# A nanobody against a tRNA synthetase RNA-binding protein

The target was a tRNA synthetase RNA-binding protein from Betaproteobacteria, or possibly one domain of it.

Target sequence: MSKARLAAGADDDKVRLDKWLWAARFYKTRQLAHEALELGRVLVGGERVKGSRVAKEGDQLLIRIERLEYKVTILALATQRRPAREAQLLYSESAESVTAREHQIALQKAEHASYPHGDGRPTKKARRDISRFKDSW

Starting nanobody: EVQLVESGGGLVQPGGSLRLSCAASGFDMNMHHLSWVRQAPGKGLEWVATIIPVKDFIDYVDSVKGRFTISRDNAKKSLYLQMNSLRAEDTAVYYCAKTDYFTGRIYSRGQGTLVTVSS

This is the structural model for those sequences.
């Protein structure tokens, strides 16, 4: 259990940001997190950092995954990848970040309903569903 | 600078109650894992409870569940531990701490307040 051992003044528990991103479940593997840092898809305090950057409590991150953005503050430096519910205790996300991401998801969903597939034309049902949604605004 | 100052300790009979306070300054309480830890005479530190205010998360060591309540008051910049149904084994110096809930690391703590549970 991660809290079974208390040590006053412990100073050897450094966690690389790529490991933290993986532990917090933003990336499926540490390698993917490392690559994201090297590509500038994760910013710390608004700046690009090396993939070897050490995570620090209070770091403010901008994490870009596929058109979605997460603006989070590191709360803890856990070293293990835990279930999603527990991983969320590792960071705090601003209300603005959540709202913007939810808006982007809804926009992408509406875009798919209007243009269901690039390789297939929209069905009559898909167009009717969008029309009814718009009429009910 | 981070400062944590505990108070409210004292002598209490078994079955009694006591409320510990921790004055916190130099940091935003909402954005941290905050804990009570204790040290019984001649023993090591034991984790008691953690609150993560921004996440509305609270956890306790099994031995105090149902008897102790951790809470905080942002306006007063204070962390509390309400201790009910006290037992002799709860006798310890109690510390308020900034911690990492998962690893058990203590970033800072106060000087402690002594709780003695005795007939």
């Amino acid at each position: 259990m991660s809290k079974a051992r208390l040590a006053a003044g412990a100073d050897d528990d450094k966690v690389r940001l790529d490991k933290w991103l993986w532990a917090a479940r933003f990336y499926k593997t540490r390698q993917l997190a490392h690559e994201a840092l090297e590509l500038g898809r994760v910013l710390v305090g608004g700046e690009r950092v090396k993939g070897s950057r050490v995570a620090k409590e209070g770091d403010q991150l901008l994490i870009r995954i596929e058109r979605l953005e997460y603006k989070v503050t590191i709360l803890a430096l856990a070293t293990q990848r835990r279930p999603a519910r527990e991983a969320q205790l590792l960071y705090s996300e601003s209300a603005e970040s959540v709202t913007a991401r939810e808006h982007q998801i809804a926009l992408q969903k509406a875009e798919h309903a209007s243009y269901p597939h690039g390789d297939g034309r929209p069905t009559k049902k898909a167009r009717r569903d969008i029309s009814r949604f718009k009429d009910s605004w | 600078e981070v400062q944590l100052v505990e108070s409210g300790g004292g002598l209490v009979q078994p079955g009694g109650s006591l409320r510990l306070s921790c004055a916190a300054s130099g940091f935003d309480m909402n954005m941290h894992h905050l804990s009570w830890v204790r040290q019984a005479p001649g023993k090591g530190l034991e984790w008691v409870a953690t609150i993560i205010p921004v996440k509305d998360f609270i956890d306790y060591v099994d031995s105090v569940k149902g008897r102790f309540t951790i809470s905080r008051d942002n306006a007063k910049k204070s962390l509390y531990l309400q201790m009910n149904s006290l037992r002799a084994e709860d006798t310890a110096v109690y510390y308020c701490a900034k911690t990492d809930y998962f690893t058990g690391r203590i970033y800072s703590r106060g000087q402690g307040t002594l709780v003695t549970v005795s007939s």

The site centred on the target's Leu75, Ala76 and Leu89, a nonpolar patch where a loop meets a short helix, and extended to Glu57 and the N-terminal segment. Nanobody residues are numbered sequentially, not by an antibody scheme. All structures and binding effects were computed, and none was measured. Each variant carried one swap and was compared with the parent, the best design up to that point.

## The loops around the leucine patch

The first variant changed the binder's Met31 to Tyr in CDR1, where the methionine lay against the target's Thr73, Leu75 and Ser92. Predicted binding worsened. The complex could not be placed reliably, so a poor fit for the rigid ring was only a guess.

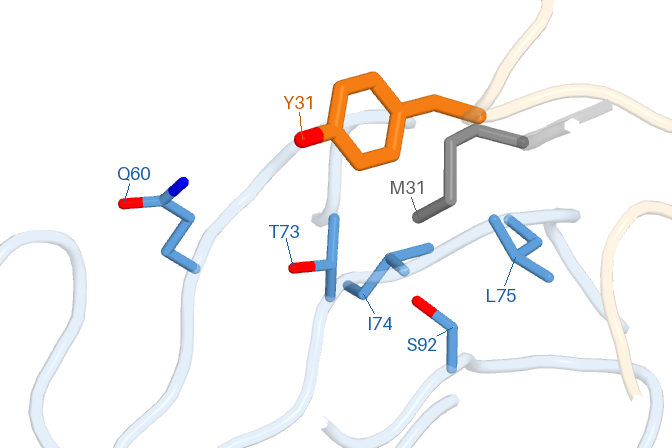
Met31 (gray) to Tyr (orange), with target residues including Thr73, Leu75 and Ser92 in blue. In every panel, a dashed line is a polar contact in that particular model; the text follows the consensus of the predictions, so the two can differ.

Asp59 to Trp altered a CDR2 residue that had no consistent contact with the target. With this swap, the modelled binder held the target far less firmly. No dependable structure emerged, and the contacts did not explain the loss. A bulky indole in place of a small acid may have disturbed its surroundings.

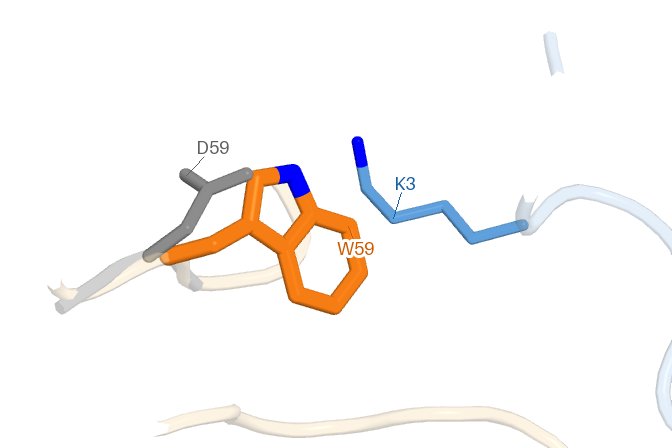
Asp59 to Trp, overlaid on the parent's pose, with the target's Lys3.

In CDR3, Tyr101 to Asn replaced another side chain without a settled partner on the target. The prediction was that this binder may well bind far less avidly. Its position on the target was uncertain, but one possibility is that the loop needed nonpolar bulk here to keep its shape.

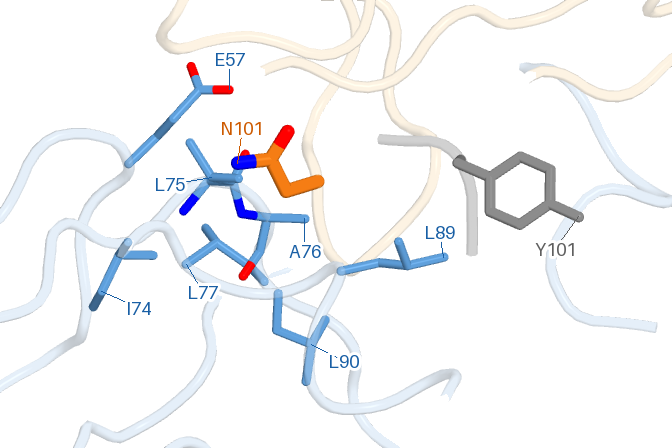
Tyr101 to Asn, overlaid on the parent's pose, with target residues including Glu57, Leu77 and Leu89.

Ile52 to Leu changed a CDR2 residue that rested on the target's Leu89. The model suggested that this left affinity much lower than before, and it gave no trustworthy arrangement of the complex. Since the two side chains are isomers, the likely issue was shape: isoleucine branches next to the backbone, leucine one carbon further out.

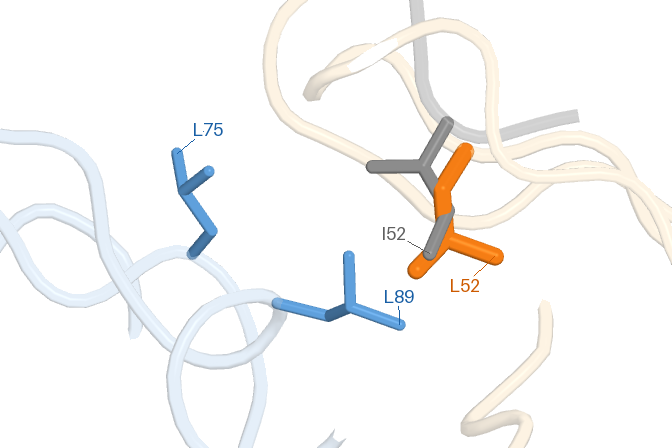
Ile52 to Leu, with the target's Leu75 and Leu89.

Next came Lys55 to Leu, also in CDR2. The lysine ran along the target's Leu75, Gln88 and Leu89 and hydrogen-bonded to the Gln88 backbone. What this produced was a steep decline in predicted binding. The new contacts could not be established, though leucine has neither lysine's reach nor a polar tip to offer a backbone carbonyl.

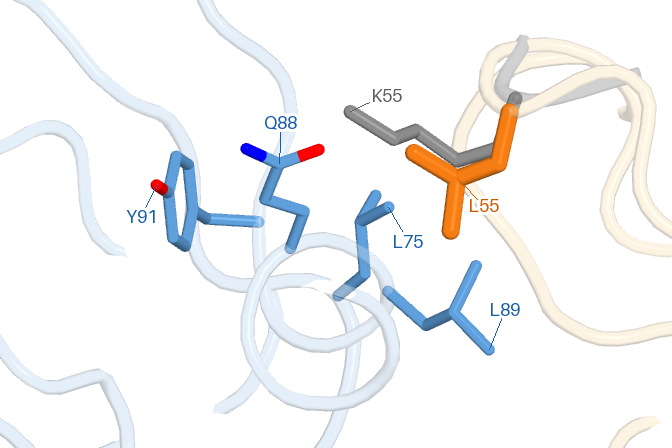
Lys55 to Leu, overlaid on the parent's pose, with the target's Leu75, Gln88, Leu89 and Tyr91.

Lys55 to Arg put a different positive residue at the same contact with the target's Leu75, Gln88 and Leu89. Computed binding worsened, though less than with leucine. Again the complex was poorly defined. Charge alone was apparently insufficient, perhaps because the broad guanidinium group fitted less well than a compact amine.

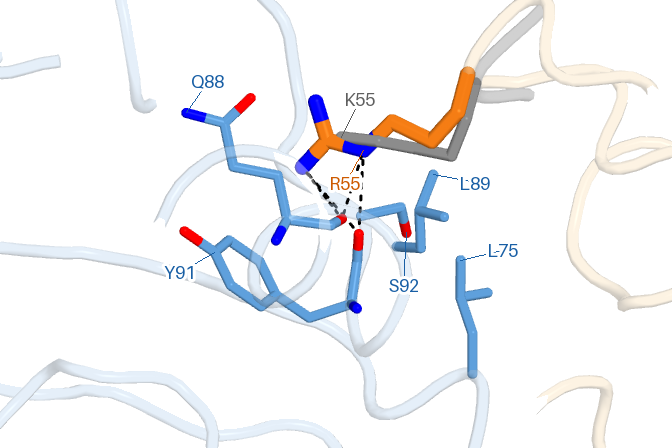
Lys55 to Arg, with target residues including Gln88, Leu89 and Tyr91.

Phe57 to Leu replaced a CDR2 ring that leaned on the target's Leu89. With leucine there, the binder was predicted to hold the target much less firmly. There was no reliable structure to inspect, but a smaller, branched side chain may have covered Leu89 less fully. The starting design remained the parent.

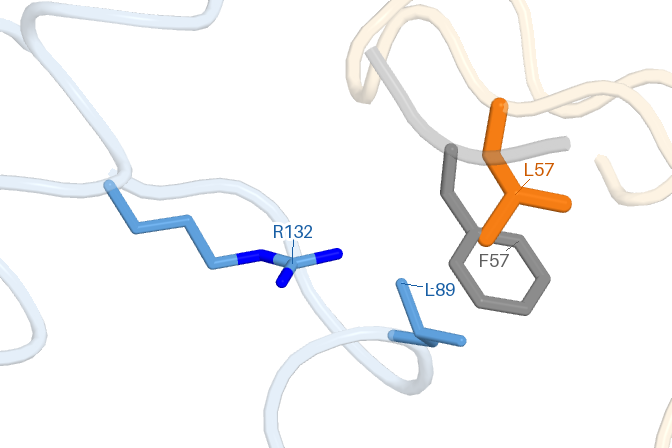
Phe57 to Leu, with the target's Leu89 and Arg132.

## CDR3 and the backbone of the target's Leu77

Asp100 to Asn exchanged an acid for its amide in CDR3, where the aspartate hydrogen-bonded to the backbone of the target's Leu77. By the prediction, this binder may well bind far more avidly, and it became the parent. Asn100 kept the bond, while the binder's Arg105 gained contact with the target's Asp11 and a hydrogen bond to its backbone. The likely benefit was shedding a negative charge near the target's acidic stretch, Asp11 to Asp13. A neutral amide also costs less to withdraw from water than a carboxylate.

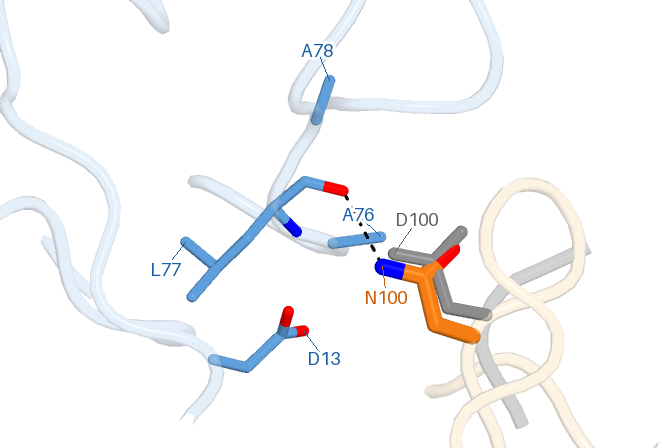
Asp100 to Asn, with the target's Asp13, Ala76, Leu77 and Ala78.

## The rim of the interface

Met31 to Tyr was then made on the Asn100 parent, whose methionine still touched the target's Thr73, Leu75 and Ser92. The model put affinity lower than before. Tyrosine reached Leu75 and Ser92 but not Thr73, and the binder's Arg105 no longer nestled against the target's Asp11. Flexible methionine may have followed this surface more easily in this parent.

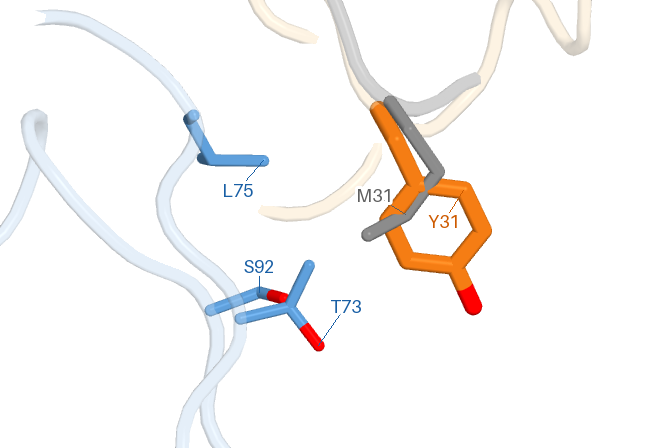
Met31 to Tyr, with the target's Thr73, Leu75 and Ser92.

Val54 to Thr put a hydroxyl in place of a methyl where CDR2 met the target's Leu75 and Ser92. The result was a decline in predicted binding. Threonine only grazed both residues, and the binder's Lys55 traded contact with Leu75 for Gln88. Its Arg105 also lost the hydrogen bond to the target's Asp11. With size nearly unchanged, added polarity beside a leucine was the probable cost.

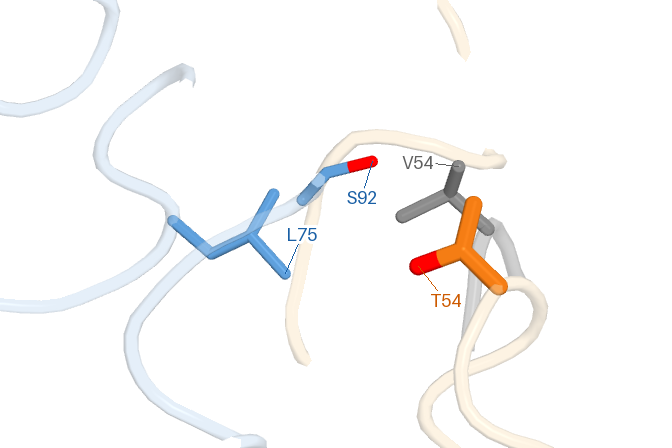
Val54 to Thr, with the target's Leu75 and Ser92.

Tyr107 to Phe removed the hydroxyl from a CDR3 residue that lay against the target's Glu57 and hydrogen-bonded to it. Predicted binding held about level, and the parent was kept. Phenylalanine made no such bond and only brushed Glu57, suggesting that the bond was worth little, as often happens where water competes.

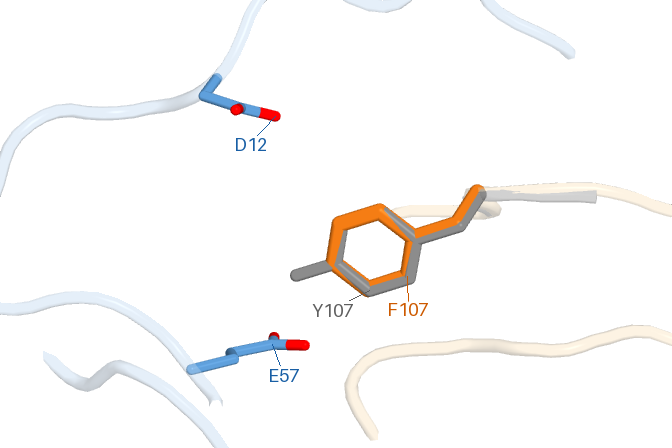
Tyr107 to Phe, with the parent overlaid on the variant's pose and the target's Asp12 and Glu57 drawn.

Lys55 to Tyr replaced a binder residue that now touched the target's Leu75 and Leu89 and bonded to the Gln88 backbone. With tyrosine, the modelled binder held the target less firmly. The new residue hydrogen-bonded to the backbones of Gln88 and Tyr91 and contacted both, along with Leu89. The binder's Arg105 and Ile106 also picked up the target's Asp12 and Leu6, respectively. However, position 55 left Leu75, neighbouring Val54 came away from the target's Leu75 and Ser92, and Arg105 lost its bond to Asp11. The added contacts seemingly could not repay a looser fit over the nonpolar patch.

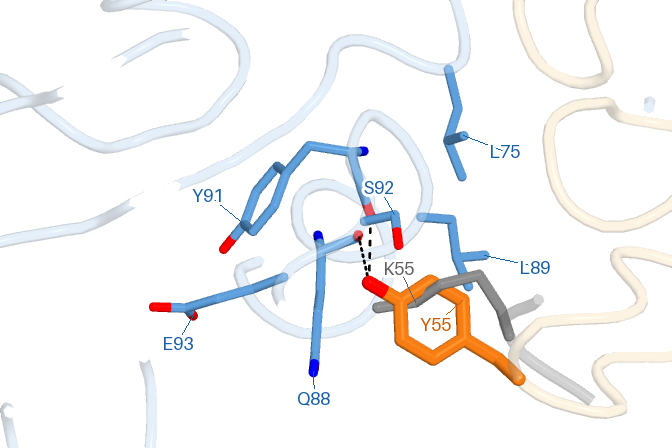
Lys55 to Tyr, with target residues including Leu75, Gln88, Leu89 and Tyr91.

Tyr101 to Leu changed a CDR3 ring that, in this parent, touched the target's Met1. On the computed evidence, this binder may well bind much as before, and the swap was not kept. Leucine skimmed the target's Ala4, and the binder's Arg105 gained contact with Asp13. Set beside the asparagine variant, this suggested that nonpolar bulk mattered more than the ring itself, although the two swaps had different parents.

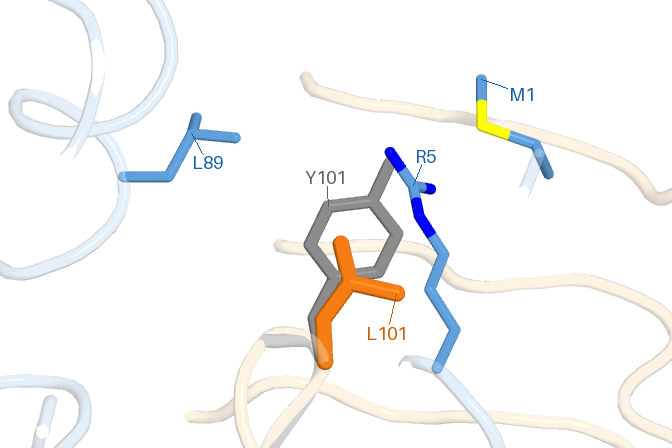
Tyr101 to Leu, with the target's Met1, Arg5 and Leu89.

## CDR1 and the edge of CDR3

His33 to Phe altered a CDR1 residue that sat on the target's Ala76 and hydrogen-bonded to the Leu89 backbone. The model suggested that this left affinity higher than before, and the variant became the parent. Phenylalanine gave up the bond but spanned Leu75, Ala76 and Leu89, and the binder's Phe102 also closed onto Ala76. Meanwhile, the binder's Ile52 lost contact with Leu89, and its Arg105 lost the bond to Asp11. A larger, less polar ring probably suited this hydrophobic patch better than imidazole.

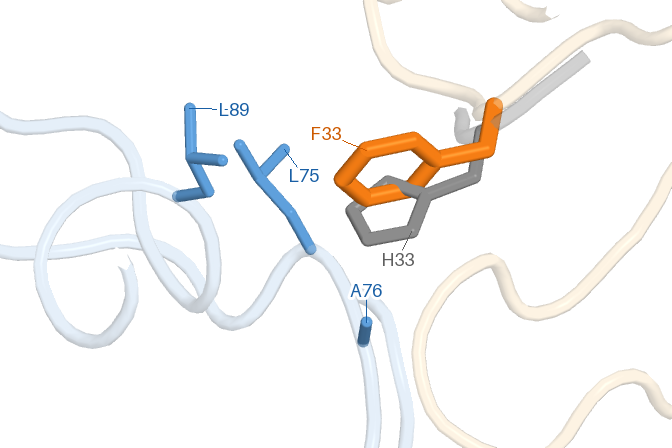
His33 to Phe, with the target's Leu75, Ala76 and Leu89.

Met31 to Tyr returned on the parent carrying Phe33 and Asn100, where methionine contacted the target's Thr73 and Leu75. It brought no real shift in predicted binding, and methionine stayed. Tyrosine touched only Leu75. Because it missed Thr73 here without evident cost, that lost contact alone could not explain the earlier decline, and the effect seemed to depend on the surrounding binder residues.

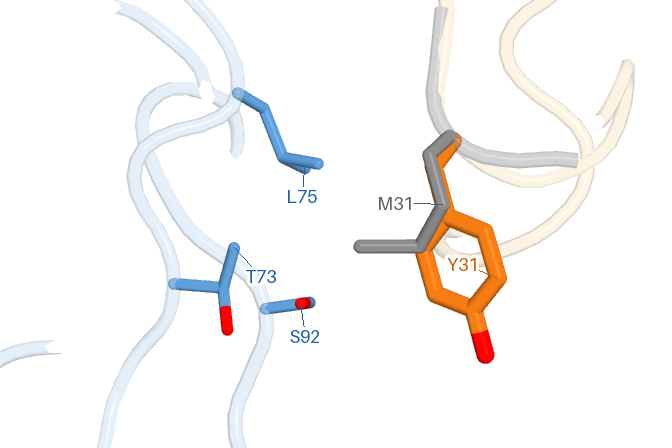
Met31 to Tyr, shown beside the target's Thr73, Leu75 and Ser92.

Tyr107 to Phe was also repeated, with the binder's tyrosine still touching and hydrogen-bonding to the target's Glu57. The modelled binder held the target about as firmly, and the parent was unchanged. The ring stayed against Glu57 without the bond. The binder's Trp47 and Tyr101 came off the target's Met1, and its Arg105 lost a salt bridge to Asp13, so these peripheral contacts probably contributed little.

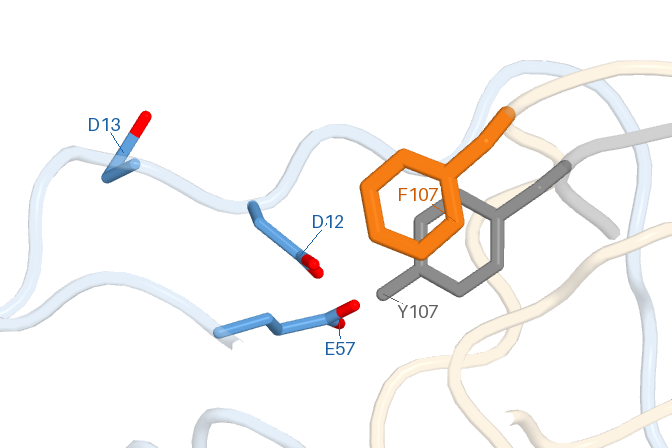
Tyr107 to Phe, with the target's Asp12, Asp13 and Glu57.

Phe33 to Tyr added a hydroxyl to the binder ring covering the target's Leu75, Ala76 and Leu89. With it, the binder was expected to hold on about as firmly, and phenylalanine was retained. Tyrosine lay against Ala76 alone and restored the hydrogen bond to the Leu89 backbone, while the binder's Phe102 lost contact with the target's Arg82. Tyrosine thus made histidine's contacts yet matched phenylalanine, which hinted that the larger ring mattered more than any particular contact.

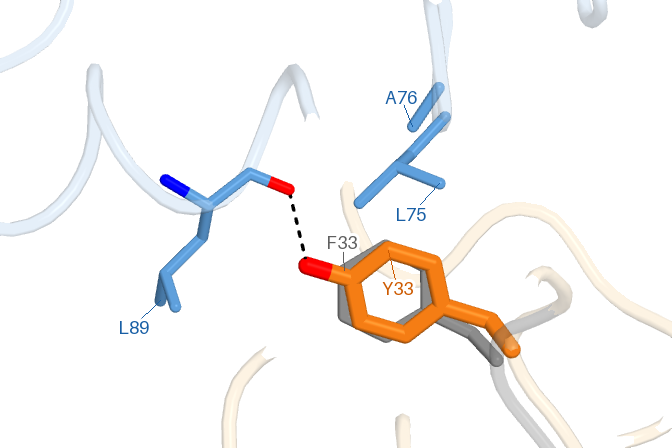
Phe33 to Tyr, with the target's Leu75, Ala76 and Leu89.

## The whole interface

The best design combined Asp100 to Asn with His33 to Phe. It had a confidently modelled interface and was predicted to bind far better than the starting nanobody.

Final sequence: EVQLVESGGGLVQPGGSLRLSCAASGFDMNMHFLSWVRQAPGKGLEWVATIIPVKDFIDYVDSVKGRFTISRDNAKKSLYLQMNSLRAEDTAVYYCAKTNYFTGRIYSRGQGTLVTVSS

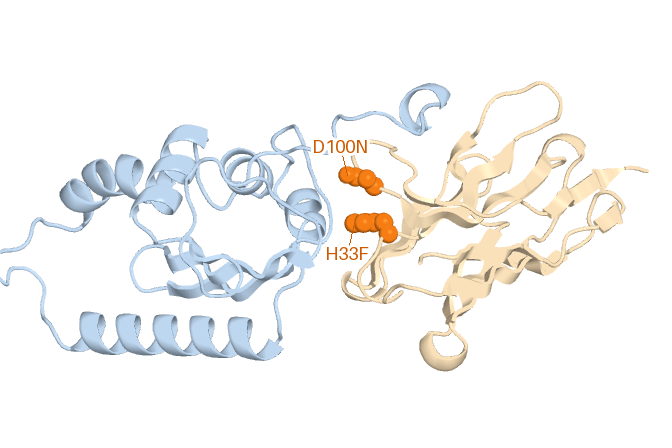
The final complex, with the target pale blue, the binder pale orange and its changed side chains, Phe33 and Asn100, as orange spheres.

The predictions favored a close nonpolar fit over the target's Leu75, Ala76 and Leu89. On the binder, that meant phenylalanine or tyrosine at 33, valine at 54 and phenylalanine at 57, with isoleucine preferred to leucine at 52 in the starting design. The target's backbone was best met by a neutral amide at binder position 100, bonding to Leu77, and by lysine at 55, which crossed the leucines to reach Gln88 and Tyr91.

The rim was more tolerant: binder position 107 accepted tyrosine or phenylalanine, and 101 tyrosine or leucine, while tyrosine never bettered methionine at 31. The predictions argued against an acid at 100, a small polar residue at 54 or 101, leucine at 57, tryptophan at 59, and leucine, arginine or tyrosine in place of Lys55.